Target: Phage head morphogenesis domain-containing protein

Target sequence: MTNLNKSAEQINRALGQRLKKGERDIAKKYANTLNEIRKALSKIYEKYESDGVLTYTEMARYDRLRKFLKEVNNLLTSNYKSLKKTIYDVLGQSYLEGYYLTAWAVETDTLSKLAYSAVAADVITAMIENPISGLTLSDRLEKNRSTIIYTIQQEITQSLVKGETYGSMAKRIKGALEGDTVKAMTIVRTEAHRASESGKLDSVVHANNNGVKMMKEWNSMQDERVRPGRGIGKKDALHAANHRMLDGKKIPVDEDFVGKLGKGPGPGQMGAAGEDINCRCFLTYSVEKIEKPDAKDLENMTFETWKKERLKNG

Starting binder sequence: MKKKIKRYEYYEYIEDIILKKFFALLDLLDEFDDDDDEESDELFELIYKAYWKLFDEDEEDIFEKF

Computed backbone of the complex, before any changes:
Amino acid sequence: MTNLNKSAEQINRALGQRLKKGERDIAKKYANTLNEIRKALSKIYEKYESDGVLTYTEMARYDRLRKFLKEVNNLLTSNYKSLKKTIYDVLGQSYLEGYYLTAWAVETDTLSKLAYSAVAADVITAMIENPISGLTLSDRLEKNRSTIIYTIQQEITQSLVKGETYGSMAKRIKGALEGDTVKAMTIVRTEAHRASESGKLDSVVHANNNGVKMMKEWNSMQDERVRPGRGIGKKDALHAANHRMLDGKKIPVDEDFVGKLGKGPGPGQMGAAGEDINCRCFLTYSVEKIEKPDAKDLENMTFETWKKERLKNG
Amino acid sequence: MKKKIKRYEYYEYIEDIILKKFFALLDLLDEFDDDDDEESDELFELIYKAYWKLFDEDEEDIFEKF
Repeated sequence: MTNLNKSAEQINRALGQRLKKGERDIAKKYANTLNEIRKALSKIYEKYESDGVLTYTEMARYDRLRKFLKEVNNLLTSNYKSLKKTIYDVLGQSYLEGYYLTAWAVETDTLSKLAYSAVAADVITAMIENPISGLTLSDRLEKNRSTIIYTIQQEITQSLVKGETYGSMAKRIKGALEGDTVKAMTIVRTEAHRASESGKLDSVVHANNNGVKMMKEWNSMQDERVRPGRGIGKKDALHAANHRMLDGKKIPVDEDFVGKLGKGPGPGQMGAAGEDINCRCFLTYSVEKIEKPDAKDLENMTFETWKKERLKNG
Repeated sequence: MKKKIKRYEYYEYIEDIILKKFFALLDLLDEFDDDDDEESDELFELIYKAYWKLFDEDEEDIFEKF
């Protein structure tokens, strides 16, 4: 078994574990934000309700509504600051693990020294922020933040116009936040997958430019969820991305795959939401040609030893 | 200053308890999730869905007398 195969398995396992923890943290952040909004809500009901209901007329007095909506806005904004940090940490770790394990695998499989060095922090930041199809991660998070703020303000306003109870108002807010939690979890899954795949690819591209020619192959999970999903209508399948058609396609690492909705260097990096969101496809890599002399000191080197001894800038 | 109803303070208390239990269950998953397995994913989904379905029932039935 090659170290390229071992590294691919380890990268996928580590990504899965990292996503589990990240999603649990996101679930906690949204639950806490809901709880804080409900506390703010209980206080305005305690002060201003009449016969169990809260009305627009009563809340319009003395800027009560504006002050309450500002408090809710601040809580949602604070959630998004924390959310962004969690997502960026997951992406950075996913990228680095893909990059370094792949670099180790290529050097030790080929016995070739390829001048790998530690990845600079600004390179990681650029990878996280670099847009595909014109929208950065920061742009997508800001759109979601603005949308949930607007949605919750509209739910609060509609509840006040109807004169609803605390329970009815809280239920509206809860429903909106649940939807936003799903969006946040989709983002972390999609972006962490992209970061992991980008790390692997960047490492292999480095090798390709430094004396070991590499090929990349598209791999689907070969299940009902692979694009286009099984059970969607024939008309919908004609408009959907098709990763079943890409499965097994092998091309030079410096070329693009061409999908139905976009093109790009690999899974998660095709530049269109319809190609990339929740994609579980992955690249495998193979050596086409070695143009470097053998370096016997790489033979049987473990990843831990390789990282300590081979990465420049220790 | 006249205190009208303590019912909203009771809602806060109950909701804090539910949040703490939700966190404790997720922390428990983190402690026993040493290996990559599908069972922990299924359990997380169950716990997550249960949290968001709490109070889907009419909360006023629980607190209709105050």

All structures and effects described here are predictions from a structural model, plausible but not verified by experiment.

## Step 1: Y8V and W52Q

Binder Y8, on helix 1, lies against target S42, Y45, E46, E49 and Y166. Binder W52, on helix 2, covers target L34, K174, L177 and E178, with a backbone hydrogen bond to K174. With valine and glutamine in their places, the design is predicted to bind far more weakly, and the starting design remains the parent.

The model finds no reliable placement for this variant. Trading broad rings for a small side chain and a polar one probably removes too much packing, though the effects cannot be separated.

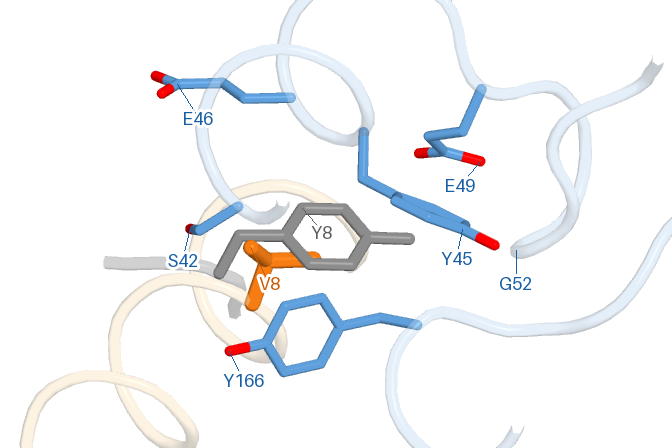
Y8V near target S42, Y45, E46, E49 and Y166, with the old side chain in gray, the new one in orange and target residues in blue. Throughout, dashed lines are the polar contacts of just the one model drawn; the text follows the consensus of the predictions, so the two can differ.

## Step 2: F22W and E45R

Binder F22 rests on target A27 and A31, while binder E45 has no lasting contact. The calculation strongly disfavors the pair, and it is dropped.

No dependable complex emerges. The alanines let the binder helix approach closely, so tryptophan may be too bulky here, but a contribution from E45R cannot be excluded.

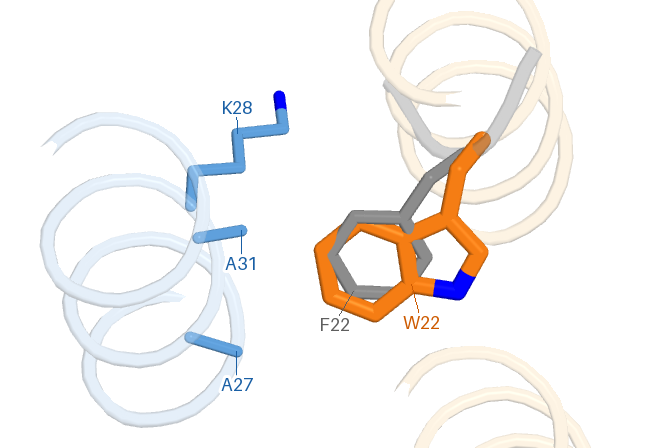
F22W beside target A27, K28 and A31.

## Step 3: D30K and Y48R

Binder D30 forms a salt bridge with target R24, and binder Y48 sits against target A27, T181 and M185. The modelled interaction gets much weaker when both become basic, so the parent stays.

The variant's position is too uncertain to assign contacts. A plausible cause is repulsion between the new lysine and target R24, although this step isolates neither edit.

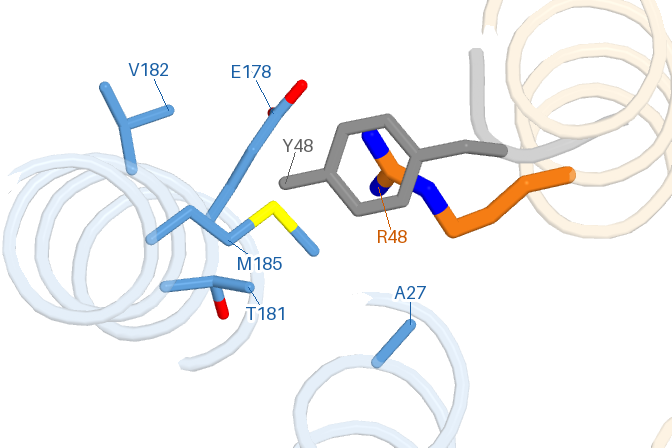
Y48R, with the variant laid onto the parent's pose, near target A27, E178, T181 and M185.

## Step 4: I5Q and L26F

Binder I5, in the opening loop, has no regular partner, and binder L26 on helix 1 touches target K28. This variant is predicted to bind more weakly and is not kept.

Q5 reaches target E46, and F26 spreads over target R24, A27 and K28. These added contacts do not explain the loss, though a rigid ring may fit between the helices less comfortably than leucine.

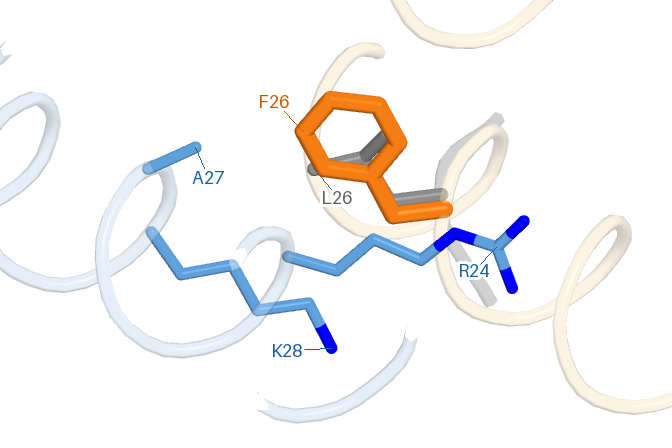
L26F beside target R24, A27 and K28.

## Step 5: Y11F and D37Q

Binder Y11 leans on target Y166, and binder loop residue D37 makes a backbone hydrogen bond to target K20. Together the edits are predicted to be harmless, but without a gain the parent stays.

F11 still meets target Y166, suggesting that the hydroxyl is dispensable. Q37 now rests against target K20, and new contacts from binder D34 to target R13 and Q17 may offset the lost bond.

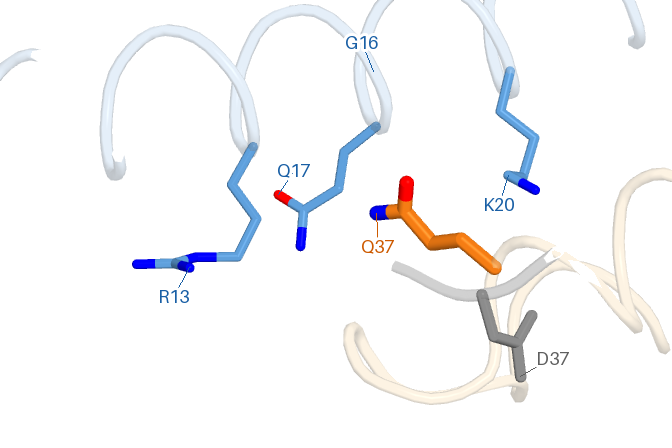
D37Q near target R13, Q17 and K20.

## Step 6: D41E and E60N

Binder D41 pairs with the charge of target K20, while binder E60 on helix 3 touches and hydrogen-bonds to target T165. The modelled interaction is essentially unchanged, and neither edit is carried forward.

E41 touches target K20 without the salt bridge, and N60 has no stable contact. Other acidic binder residues lie near K20, which may make this particular bridge expendable.

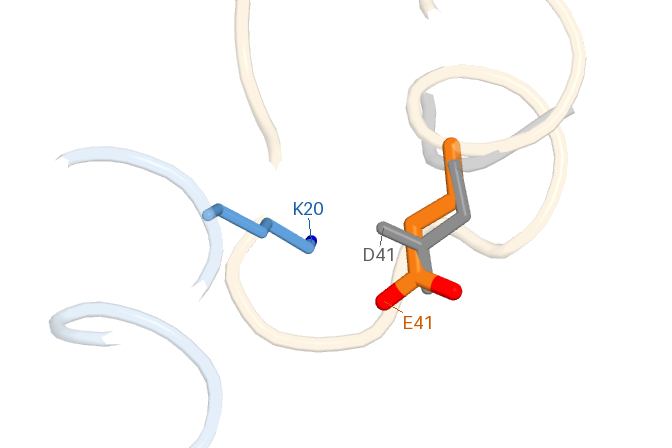
D41E beside target K20.

## Step 7: F23I and D56E

Binder F23 lies along target K28, and binder D56 forms a salt bridge with target K174. The calculation has no real preference between variant and parent, so the parent is retained.

I23 keeps the contact with target K28, which apparently does not require a ring. E56 exchanges the bridge for a backbone hydrogen bond to target K171, while binder D30 gains a bridge to target K28, perhaps balancing the loss.

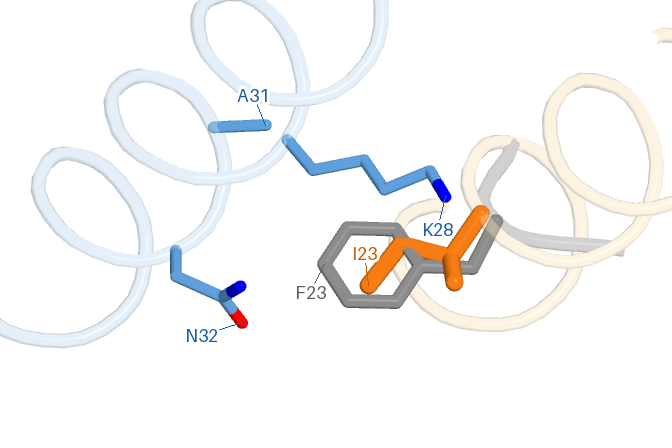
F23I near target K28, A31 and N32.

## Step 8: Y8R and K53R

Binder Y8 occupies the patch formed by target S42, Y45, E46, E49 and Y166, whereas binder K53 only grazes target K174. The double arginine edit is predicted to be harmful and is discarded.

R8 retains only target E46 and Y166, and R53 gains a salt bridge to target E178. Despite its glutamates, the patch facing position 8 seems to suit a flat aromatic ring better than an opposite charge.

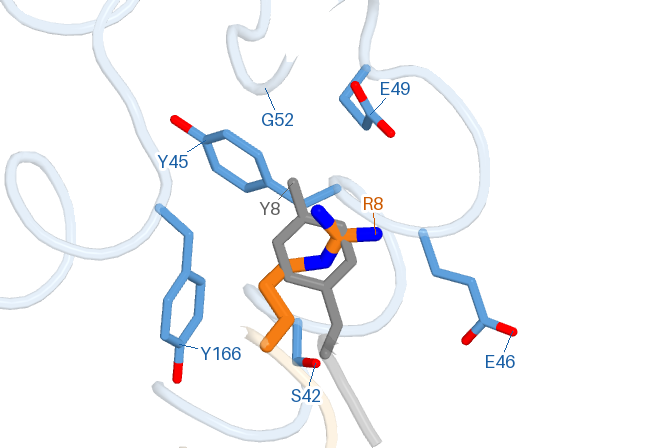
Y8R among target S42, Y45, E46, E49 and Y166.

## Step 9: S40T and D41Y

Both binder residues, early in helix 2, engage target K20: S40 by a hydrogen bond and D41 by a salt bridge. The variant is predicted to bind about as tightly as the parent, which stays.

T40 simply touches target K20, and Y41 only brushes target E23 and R189. The lost polar bonds appear to contribute little, as is common where water competes for them.

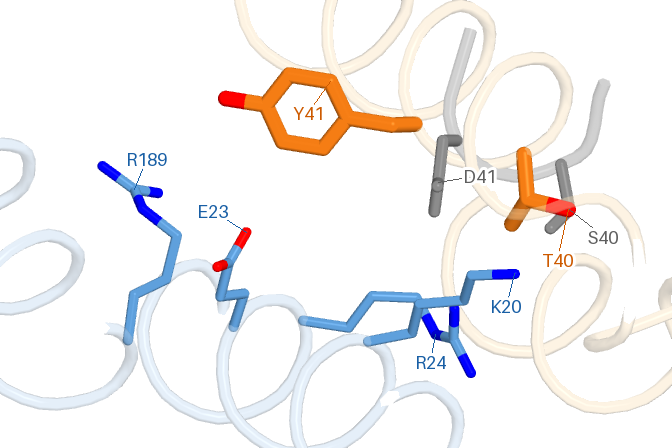
S40T and D41Y near target K20, E23, R24 and R189.

## Step 10: E9Y and D30S

Binder E9 sits near the like charge of target E46, and binder D30 bridges to target R24. The calculation is indifferent to this pair, and it is not adopted.

Y9 makes no persistent contact, S30 hardly reaches target R24, and binder E45 gains a salt bridge to target R189. Gains and losses may cancel. Compared with step 3, this hints that removing the charge at position 30 is easier to tolerate than reversing it.

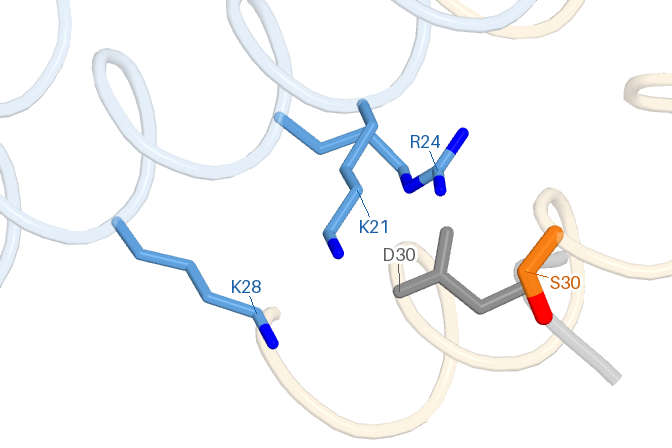
D30S near target K21, R24 and K28.

## Step 11: E15D and F55L

Binder E15 lies against target R38, forms a salt bridge with it and hydrogen-bonds to target Y166. Binder F55 makes only glancing contact with the same arginine. The variant is predicted to bind more tightly and becomes the parent.

D15 keeps the bridge but loses the bond to Y166. L55 settles against target K174, as does binder D56, and binder K4 pairs with target E49. The shorter acid may hold the bridge with less loss of flexibility, and leucine may fit the lysine's hydrocarbon stem better. Either edit could account for the gain.

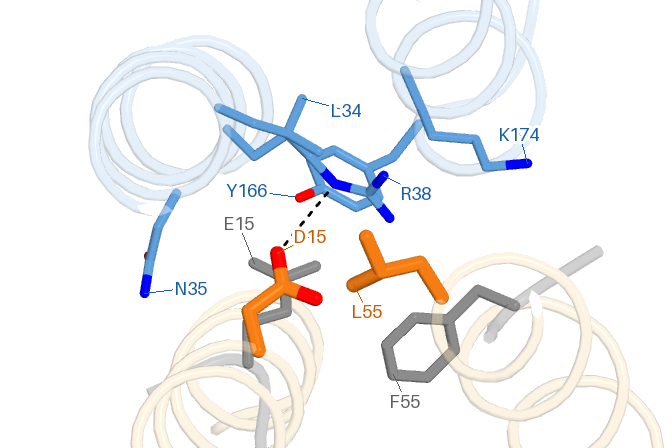
E15D and F55L near target L34, N35, R38, Y166 and K174.

## Step 12: F23H and W52L

Binder F23 contacts target K28, and binder W52 spans target L34, K174, L177 and E178. The modelled interaction gets stronger, and both edits pass into the new parent.

H23 stays against target K28 and adds a hydrogen bond to target N32, which a phenylalanine side chain cannot make. L52 keeps target K174 and E178, including the backbone bond to K174, and binder L55 now also reaches target R38. The added polar bond, a more compact fit on helix 2, or both may be responsible.

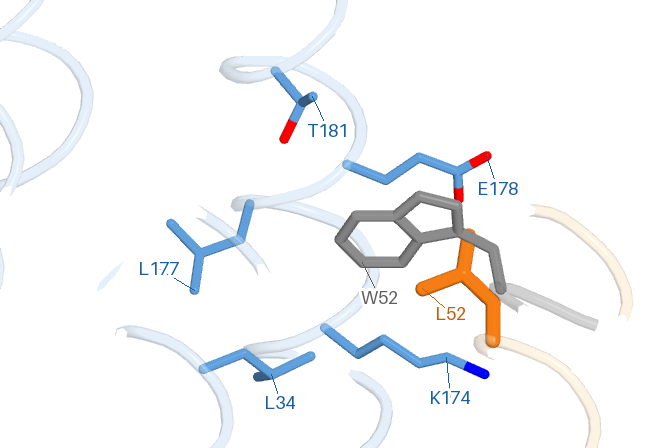
W52L near target L34, K174, L177 and E178.

## Step 13: Y48R and E59V

In this parent, binder Y48 only skims target E178 and T181, and binder E59 rests on target G167. Predicted binding hardly moves, so the parent is unchanged.

R48 forms a salt bridge with target E178 and lies against target M185, while V59 has no lasting partner. Arginine is thus tolerated at 48 here, which points toward D30K as the problem in step 3, although the parents differ.

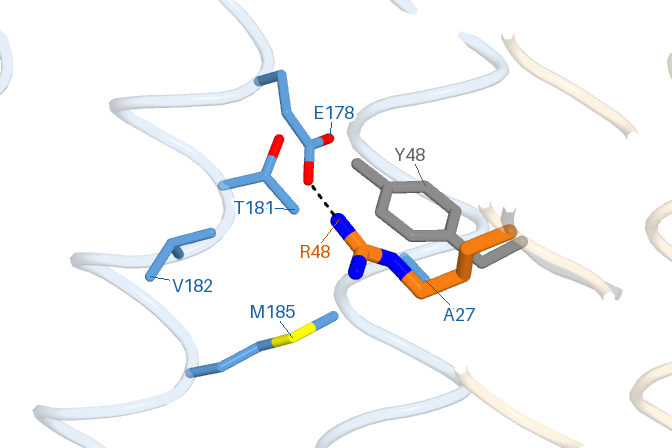
Y48R near target A27, E178, T181 and M185.

## Step 14: D15L and K49F

Binder D15 holds the salt bridge to target R38, and binder K49 has no consistent contact. This combination is disfavored by the calculation and set aside.

L15 still touches target R38 but cannot pair with its charge, and F49 finds no partner. The missing bridge is the likeliest cause.

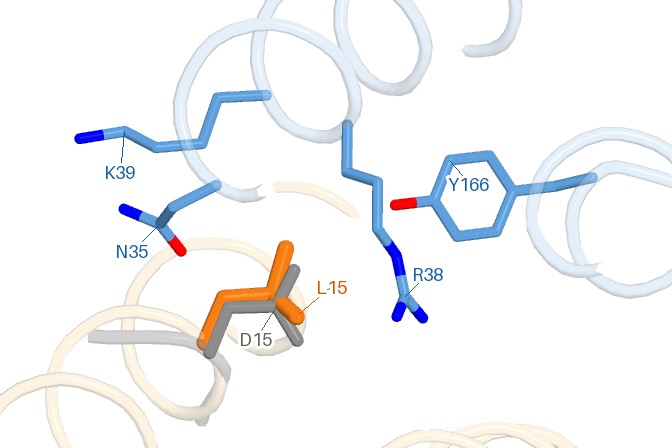
D15L near target N35, R38, K39 and Y166.

## Step 15: Y13K and K20A

Binder Y13 and binder K20 are on helix 1, and neither steadily touches the target. The edits are predicted to be harmless, with no benefit, and the parent stays.

The new residues also remain out of contact, probably because these positions point away from the interface.

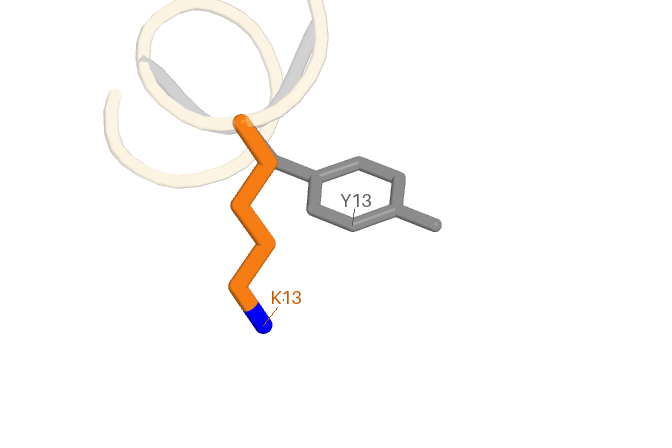
Y13K, with no target residue near enough to be drawn.

## Step 16: D15S and L26Y

Binder D15 pairs with target R38, and binder L26 lies against target K28. With serine and tyrosine, the modelled interaction gets weaker, and neither edit is kept.

S15 offers target R38 a hydrogen bond in place of the salt bridge. Y26 covers target R24 and K28, while binder L29 loses its contact with R24. This echoes steps 4 and 14: a neutral residue at 15 and a ring at 26 may each carry a cost.

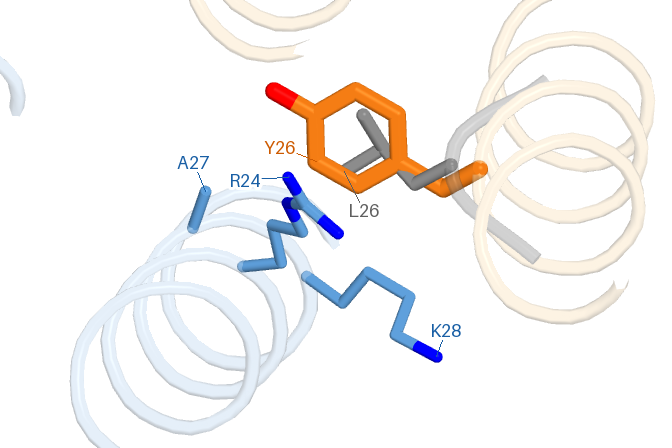
L26Y beside target R24, A27 and K28.

## Step 17: Y10N and E59V

Binder Y10 has no regular target partner, and binder E59 touches target G167. The variant is neither favored nor disfavored by the calculation, and the parent is retained.

Neither new residue engages the target, and binder E12 loses a salt bridge to target K43. As in step 13, the contact with G167 seems dispensable.

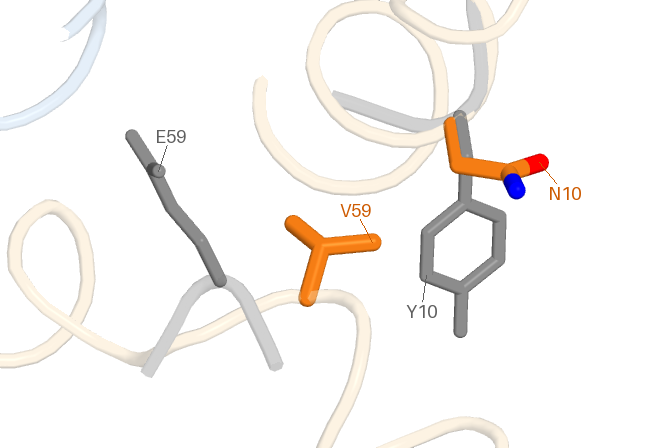
E59V and Y10N, with the parent laid onto the new pose and no target residue near enough to be drawn.

## The resulting design

The best design is the parent from step 12, carrying E15D, F23H, W52L and F55L. It is predicted to bind far more tightly than the starting design, and its interface is modelled with confidence.

Final binder sequence: MKKKIKRYEYYEYIDDIILKKFHALLDLLDEFDDDDDEESDELFELIYKAYLKLLDEDEEDIFEKF

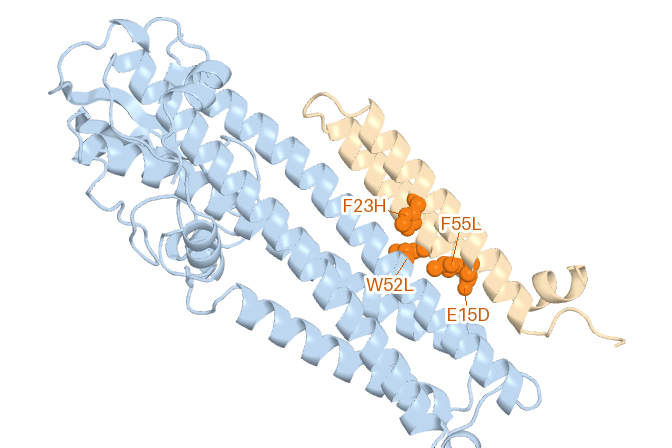
The whole final complex, with the target in pale blue, the binder in pale orange and side chains that differ from the start as orange spheres.

## What the target wants from a binder

The predictions favor a long binder helix that combines close packing with acids facing the target's basic residues. They prefer tyrosine at binder position 8, against target Y45 and Y166, and a short acid at 15 for target R38. Binder L19, F22 and L26 supply nonpolar packing around target A27, K28 and A31, and histidine at 23 adds a hydrogen bond to target N32. Binder E12, D16, D27, D30, D33 and D36 complement the positive stretch running from target K43 to K20. On helix 2, the favored design places F44 against target R24, A27 and M185, and leucines at 52 and 55, along with D56, around target K174.

The calculation disfavors variants with valine or arginine at binder position 8, a neutral residue at 15, tryptophan at 22, an aromatic ring at 26, lysine at 30 or glutamine at 52. It tolerates the substitutions tried at 9, 10, 11, 13, 20, 37, 40, 41, 59 and 60. Because every edit comes paired with another, these preferences for single positions are inferences. Overall, the predictions favor matched charges and side chains sized to their space over bulk that merely adds contacts.